# Designing a minibinder against an MpsC domain-containing protein

The target is the Na+-translocating membrane potential-generating system MpsC domain-containing protein from Cyanophyceae.

Target sequence: MITEDLLAREFTRIIRQYYPTVGELLDGCYVKVIVSFWGKPPKRIRYVGIYCSEEIMPHIKAEKEIFREIADNMGLMQVVFLNASRLLRDPKSTLKNADPRLWLELHFIAA

Starting binder: SSELLRRARADHDRSSTRVISDFEAEGRRRGIPRRRLERLKRRHKRRLEIPMKTAENLLDAMTEDELREMTDFIPRRITRHARIMKRTLARQ

Structure prediction before any mutation:
Amino acid sequence: MITEDLLAREFTRIIRQYYPTVGELLDGCYVKVIVSFWGKPPKRIRYVGIYCSEEIMPHIKAEKEIFREIADNMGLMQVVFLNASRLLRDPKSTLKNADPRLWLELHFIAA
Amino acid sequence: SSELLRRARADHDRSSTRVISDFEAEGRRRGIPRRRLERLKRRHKRRLEIPMKTAENLLDAMTEDELREMTDFIPRRITRHARIMKRTLARQ
Repeated sequence: MITEDLLAREFTRIIRQYYPTVGELLDGCYVKVIVSFWGKPPKRIRYVGIYCSEEIMPHIKAEKEIFREIADNMGLMQVVFLNASRLLRDPKSTLKNADPRLWLELHFIAA
Repeated sequence: SSELLRRARADHDRSSTRVISDFEAEGRRRGIPRRRLERLKRRHKRRLEIPMKTAENLLDAMTEDELREMTDFIPRRITRHARIMKRTLARQ
């Protein structure tokens, strides 16, 4: 069964294979495939979240067309860019309890 | 099964070769400089390869239904990319 973790790893691996310098940018990011259900009847969609620090966000966004191309060719609906530094600073966040794995990963990249 | 994916790879390679050959022939008719045409060809070859490579890399994790969905998806991506490649040439 194809899992979100397998898709995230494959996304990263394809980018490293075909666009090595862009892949190096992802070394400072956390890549997650996110599942959502939209419409009537509900249709499963999967999209890529690229979490990165405030410092590297402009460099990551400069390559957005490459990320979108790869995601589209993998059948992933879109790519969103998420500011790890802001997510960790949000006082309303329940992230540590809701997704402890993500919370930990964001700390490693937001240093 | 690996037999289904092996056939999908053979079909993909045949279709991809045809699409790239048609692109090259049309680019030459339009007078696109040889160096630029070779760069565009390499870029389009990469784009065409990704759906097939994804399926191959995920084969061990796929159910039979997922494999059939992926092998149906691959030819649709080739068709879509061929249309994009034609639009790229029209803009040259």

All structures and effects on binding described here are computed predictions, not measurements.

## E66M and R77L

Do E66M and R77L strengthen, weaken or preserve binding? They weaken it greatly, by this estimate.

Both sit in the binder's third helix. E66 rests against target M1 and I2 and hydrogen-bonds to I2's backbone, while R77 forms a salt bridge with target D72 and a hydrogen bond with N73. Hydrophobic side chains cannot supply these bonds, which may be why the mutant finds no reliable pose.

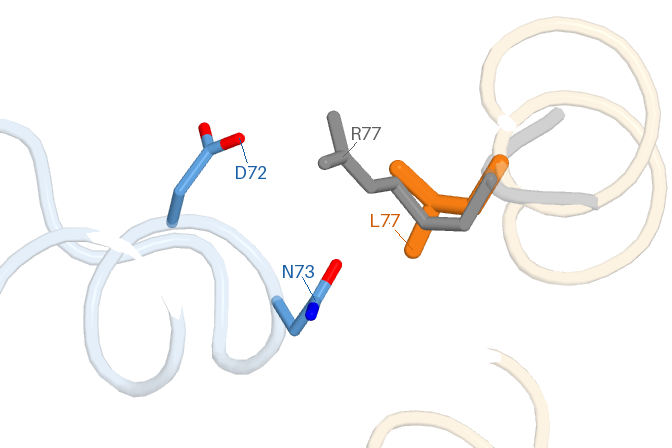
R77L overlaid on the earlier design's pose near target D72 and N73, with the old side chain gray, the new one orange and target residues blue. In every panel, a dashed line is a polar contact in that particular model; some don't hold up in repeat predictions, and the text doesn't count them.

## E66I and H81W

Does a mutant with E66I and H81W beat the starting design? No, it is predicted to bind far worse.

Its placement on the target is uncertain. Isoleucine cannot make E66's side-chain hydrogen bond, and tryptophan may be too bulky for position 81, where the third-helix histidine bonds to target N73.

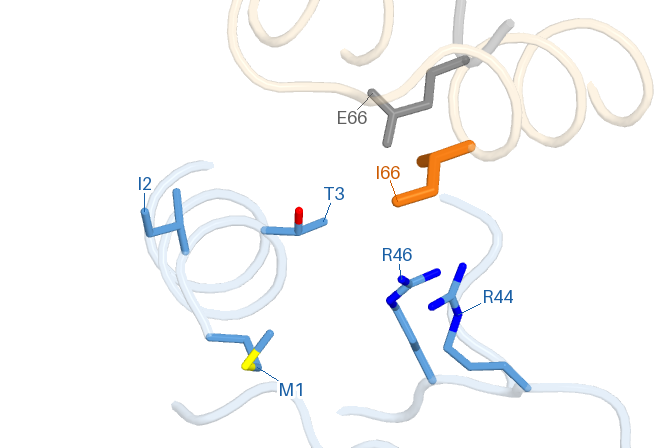
E66I with target M1, I2, T3, R44 and R46.

## A61E, E66K and F73L

Are A61E, E66K and F73L likely to hurt the interaction? Yes, severely, according to the prediction.

No dependable complex emerges. A61, ending the binder's second helix, bonds backbone to backbone with target M1, and third-helix F73 lies against target N73, M74 and G75. Reversing the charge at 66 and shrinking that ring are both plausible causes.

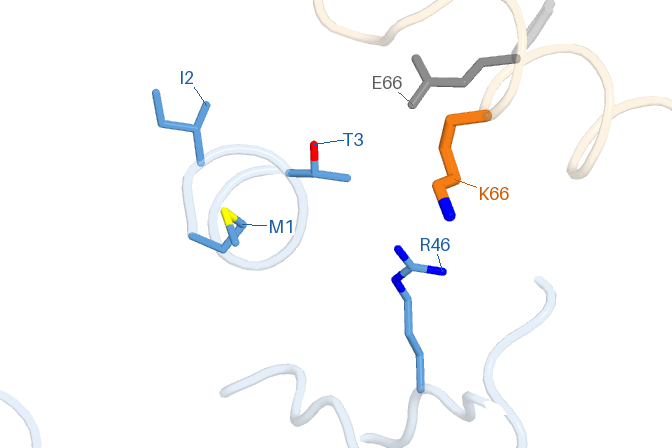
E66K with target M1, I2, T3 and R46.

## R43E and R80K

How do R43E and R80K affect binding? They give it a large predicted boost.

Position 43, in the second helix, has no lasting target contact before or after. In the third helix, K80 keeps R80's salt bridge to target D72, as suits another positive side chain. These contacts do not explain the gain. Both changes carry forward.

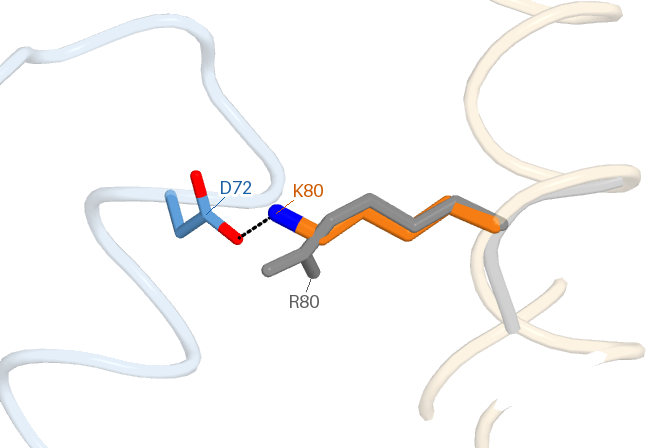
R80K with target D72.

## I50E, T63S and K80Y

What is the best estimate for I50E, T63S and K80Y: stronger, weaker or unchanged binding? Much weaker than for the best design so far.

The model cannot place this mutant with confidence. Second-helix I50 nestles against target I14, Y18 and N73, a largely hydrophobic patch where a charge is probably costly. Serine also trims T63, a loop residue touching target M1, and tyrosine cannot form K80's salt bridge.

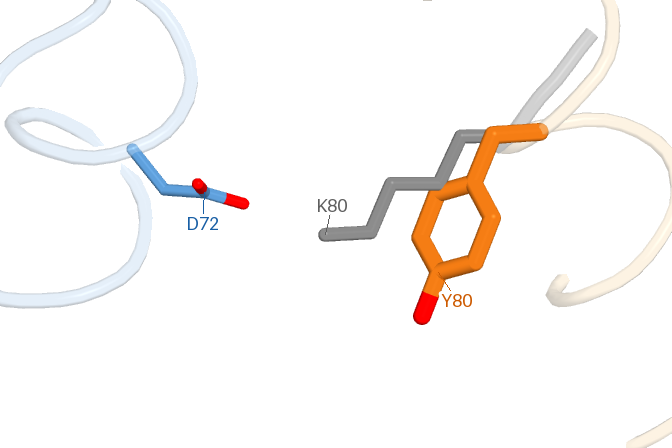
K80Y overlaid on the earlier design's pose near target D72.

## L58F and F73Y

Would you agree that L58F and F73Y make a better binder? The prediction disagrees: binding is far worse.

Second-helix L58 touches target I2, and binder F73 covers target N73 through G75. Both changes add bulk to existing contacts, so crowding might explain the lack of a convincing pose.

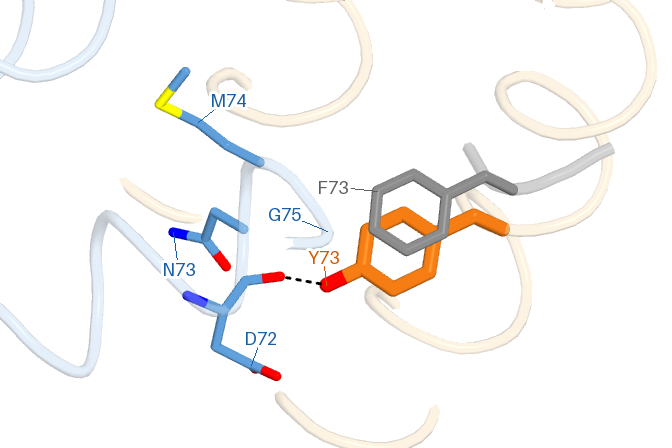
F73Y with target D72, N73, M74 and G75.

## E43R, A61D and H81N

Should we expect E43R, A61D and H81N to hurt? No, they are predicted to help.

The restored R43 still has no stable contact. D61 keeps the backbone bond to target M1, adds another to I2 and meets L6, while N81 preserves the hydrogen bond to target N73. Binder R77 and K80 lose their salt bridges to target D72, so those seem dispensable here. A closer hold on the target's N-terminus may contribute, though no change is tested alone. All three carry forward.

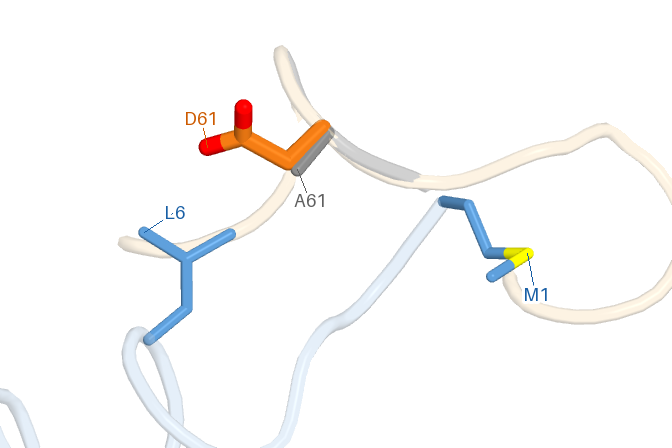
A61D with target M1 and L6.

## R47L and I50E

What do R47L and I50E do to binding? They erode it sharply in the prediction.

The mutant has no trustworthy pose. Second-helix R47 lies against target E69 and forms a salt bridge that leucine cannot replace. Glutamate at 50 again brings charge to the patch around target I14 and Y18. Either could be responsible.

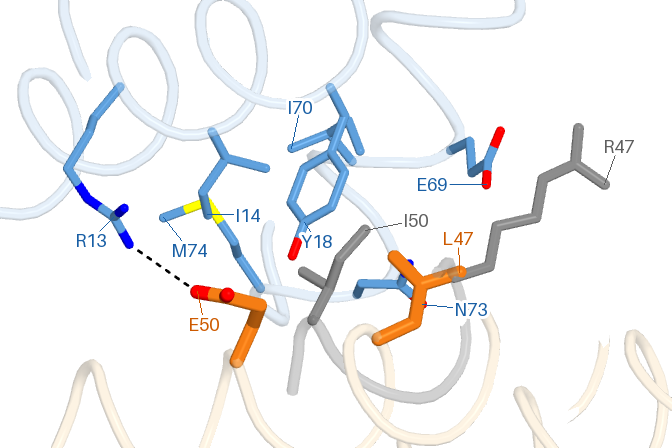
I50E and R47L with target I14, Y18, E69, I70, N73 and M74.

## R46L and I50L

Is binding strengthened, weakened or preserved by R46L and I50L? Weakened, by this estimate.

Second-helix R46 touches target Y18 and Y19, whereas L46 reaches only Y18. L50 keeps isoleucine's partners, target I14, Y18 and N73. Shorter reach at 46 or different branching at 50 could account for the loss.

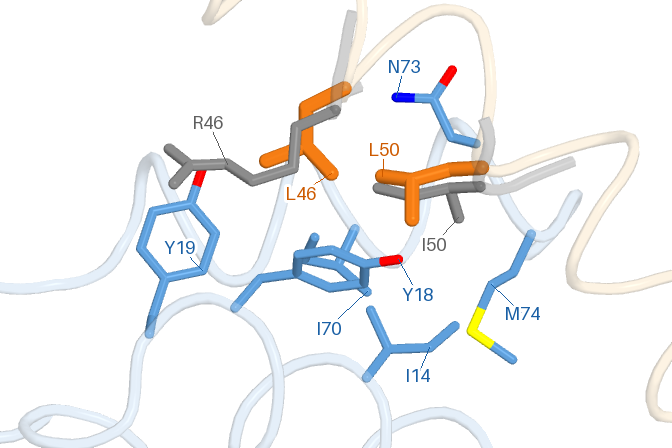
I50L and R46L with target I14, Y18, Y19, I70, N73 and M74.

## R47K and R77F

Is a mutant with R47K and R77F superior to the best design so far? No, its computed binding is far worse.

No well-defined complex forms in the model. Lysine keeps the charge facing target E69 but lacks arginine's broad bonding group. Phenylalanine cannot provide R77's hydrogen bond to target N73.

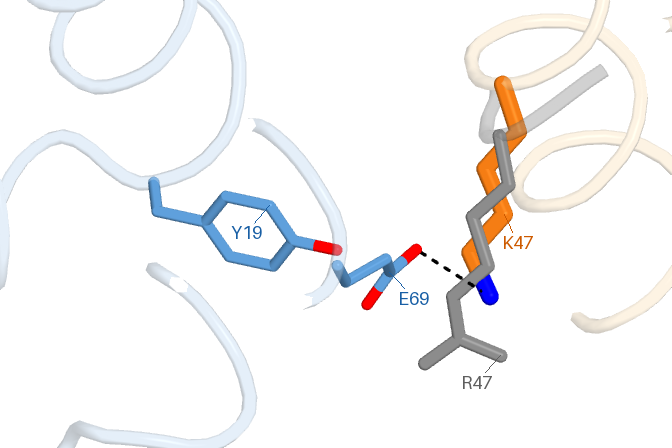
R47K with target Y19 and E69.

## E66L and F73L

Might E66L and F73L damage the interaction? Yes, heavy damage is predicted.

The binder's position becomes uncertain. Leucine at 66 cannot hydrogen-bond to the backbone of target I2, and at 73 it offers less flat surface to target N73 through G75. Their separate costs are unknown.

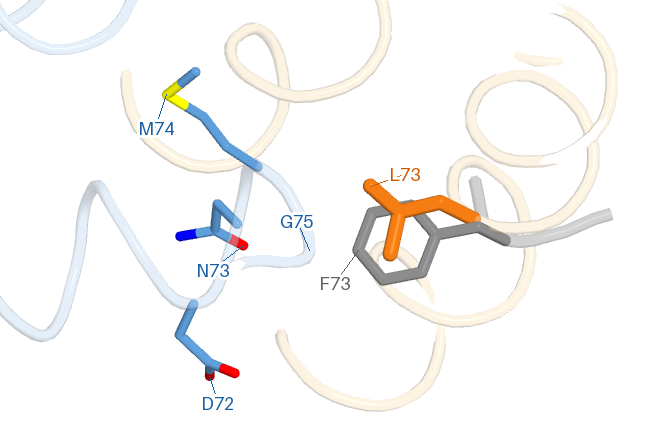
F73L with target D72, N73, M74 and G75.

## I50V and K53V

How do I50V and K53V alter binding? They boost it, in the prediction.

V50 retains target I14, Y18 and N73 and adds I70. One helical turn along, K53 only grazes target E10, while V53 brushes both E10 and Y18. Binder D61 loses its backbone bond to target I2. Compact, branched side chains may let the helix settle better on the hydrophobic patch. Both changes carry forward.

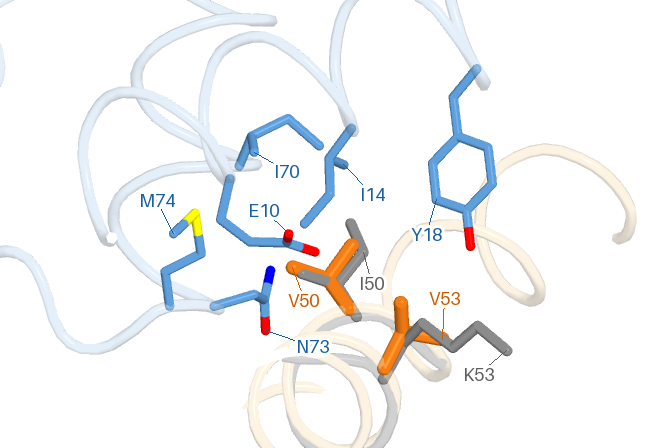
I50V and K53V with target E10, I14, Y18, I70, N73 and M74.

## E66M and R77L in the updated binder

Do E66M and R77L now strengthen, weaken or preserve binding? They weaken it greatly, by this estimate.

Again there is no reliable pose. R77 has no salt bridge to lose in this background, which points toward the hydrogen bonds to target I2 and N73, or the fit of the new side chains.

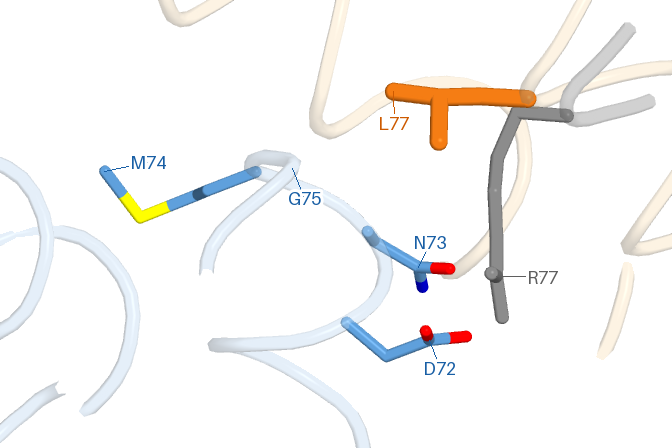
R77L with target D72, N73, M74 and G75.

## R47H and P51Q

Do R47H and P51Q improve on the best design so far? No, predicted binding is far worse.

H47 hydrogen-bonds to target Y19 and E69 but loses the salt bridge. So does binder R43, which pairs with E69 in the best design so far. Second-helix P51 rests on target N73, which Q51 scarcely reaches, and binder V50 and T63 lose target N73 and M1, respectively. New contacts with target Y18, L6 and D72 apparently cannot compensate.

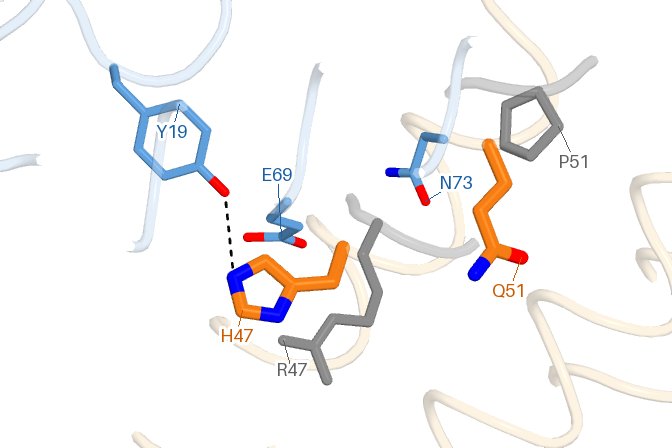
R47H and P51Q with target Y19, E69 and N73.

## R43S and L58A

Are R43S and L58A likely to do harm? Yes, a great deal, according to the model.

S43 gives up the salt bridge to target E69 and merely skims Y19. A58 touches target L6 instead of I2. Since earlier designs manage without a steady contact at 43, losing leucine's hydrophobic bulk may matter, but the changes are not separated.

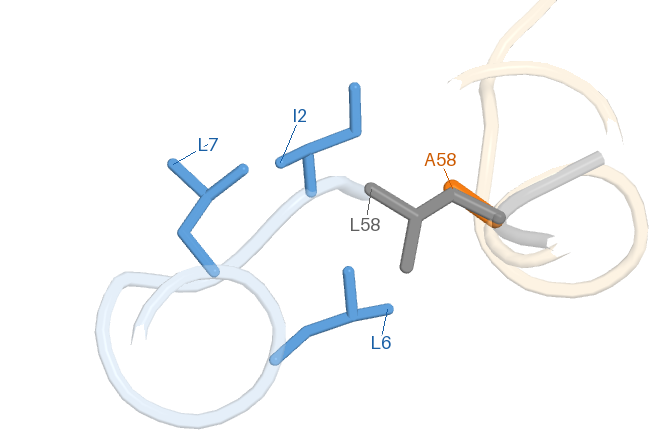
L58A with target I2, L6 and L7.

## R46Q and F73R

What effect do R46Q and F73R have? They erode predicted binding.

Q46 still touches target Y18, but R73 makes no lasting contact where phenylalanine covered three target residues. Binder R77 and K80 regain salt bridges to target D72, and R77 bonds to its backbone while packing less against N73. These gains seem a poor substitute for the ring.

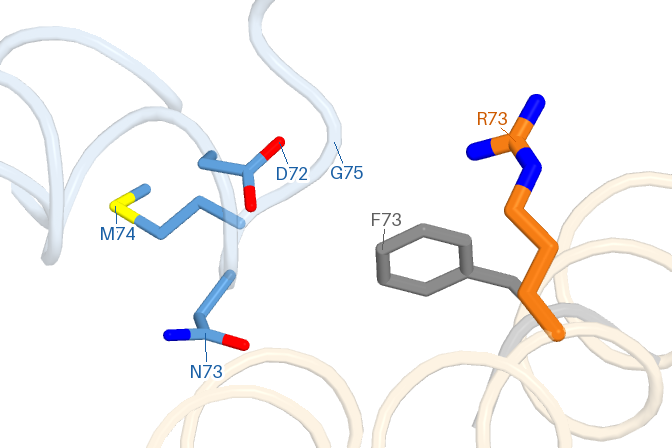
F73R with target D72, N73, M74 and G75.

## H44L, V53K and R77Q

Is binding stronger, weaker or preserved with H44L, V53K and R77Q? Roughly preserved, by this estimate.

Second-helix position 44 has no stable target contact either way, and K53 loses valine's light touch on target Y18. Q77 hydrogen-bonds to target D72 and N73, suggesting that polarity matters more than charge here. Binder R46 also gains a hydrogen bond to target Y19, and K80 a salt bridge to D72, which could mask a loss. These changes are not kept.

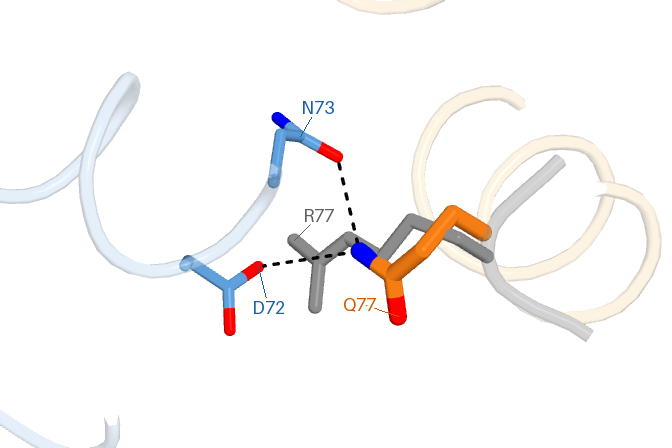
R77Q with target D72 and N73.

## P51V and F73Y

Would you back P51V and F73Y against the best design so far? The prediction would not: they bind far worse.

V51 still meets target N73. Y73 hydrogen-bonds to the backbone of target D72 but no longer lies on N73, M74 and G75, and binder R77 regains its salt bridge to D72. The hydroxyl may draw the ring off its patch, while replacing proline may reshape the second helix.

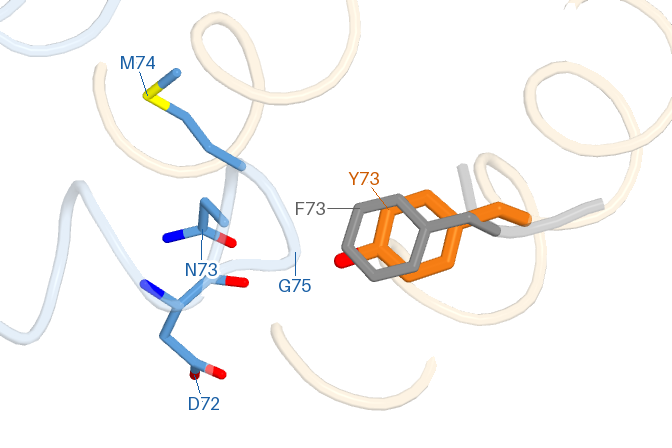
F73Y with target D72, N73, M74 and G75.

## What this target wants from a binder

The best design overall carries I50V, K53V, A61D, R80K and H81N. It has a confidently modelled interface and is predicted to bind far better than the start.

Final binder: SSELLRRARADHDRSSTRVISDFEAEGRRRGIPRRRLERLKRRHKRRLEVPMVTAENLLDDMTEDELREMTDFIPRRITKNARIMKRTLARQ

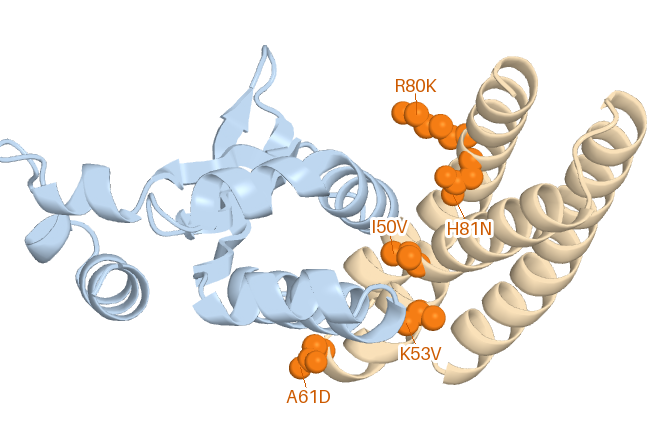
The final complex, with the target pale blue, the binder pale orange and side chains that differ from the start as orange spheres.

The predictions favor a compact hydrophobic residue at binder position 50, against target I14, Y18 and I70, with P51 beside target N73. They favor R47 facing target E69, joined by R43, and phenylalanine at 73 over target N73 through G75. Polar side chains at 77 and 81 supply hydrogen bonds to target N73.

At the target's N-terminus, the favored arrangement has binder L58 against I2, D61 against M1 and L6, and E66 bonding to I2's backbone. Binder T54 on target M74, N57 on E10 and M62 on I2 also belong to the interface but are never varied.

The predictions discourage charge at 50, hydrophobic residues at 77, and the replacements tried for R47, P51, L58, E66 and F73. Extra salt bridges to target D72 do not appear to make up for lost packing. Because every mutant combines changes, these preferences for individual positions remain inferences.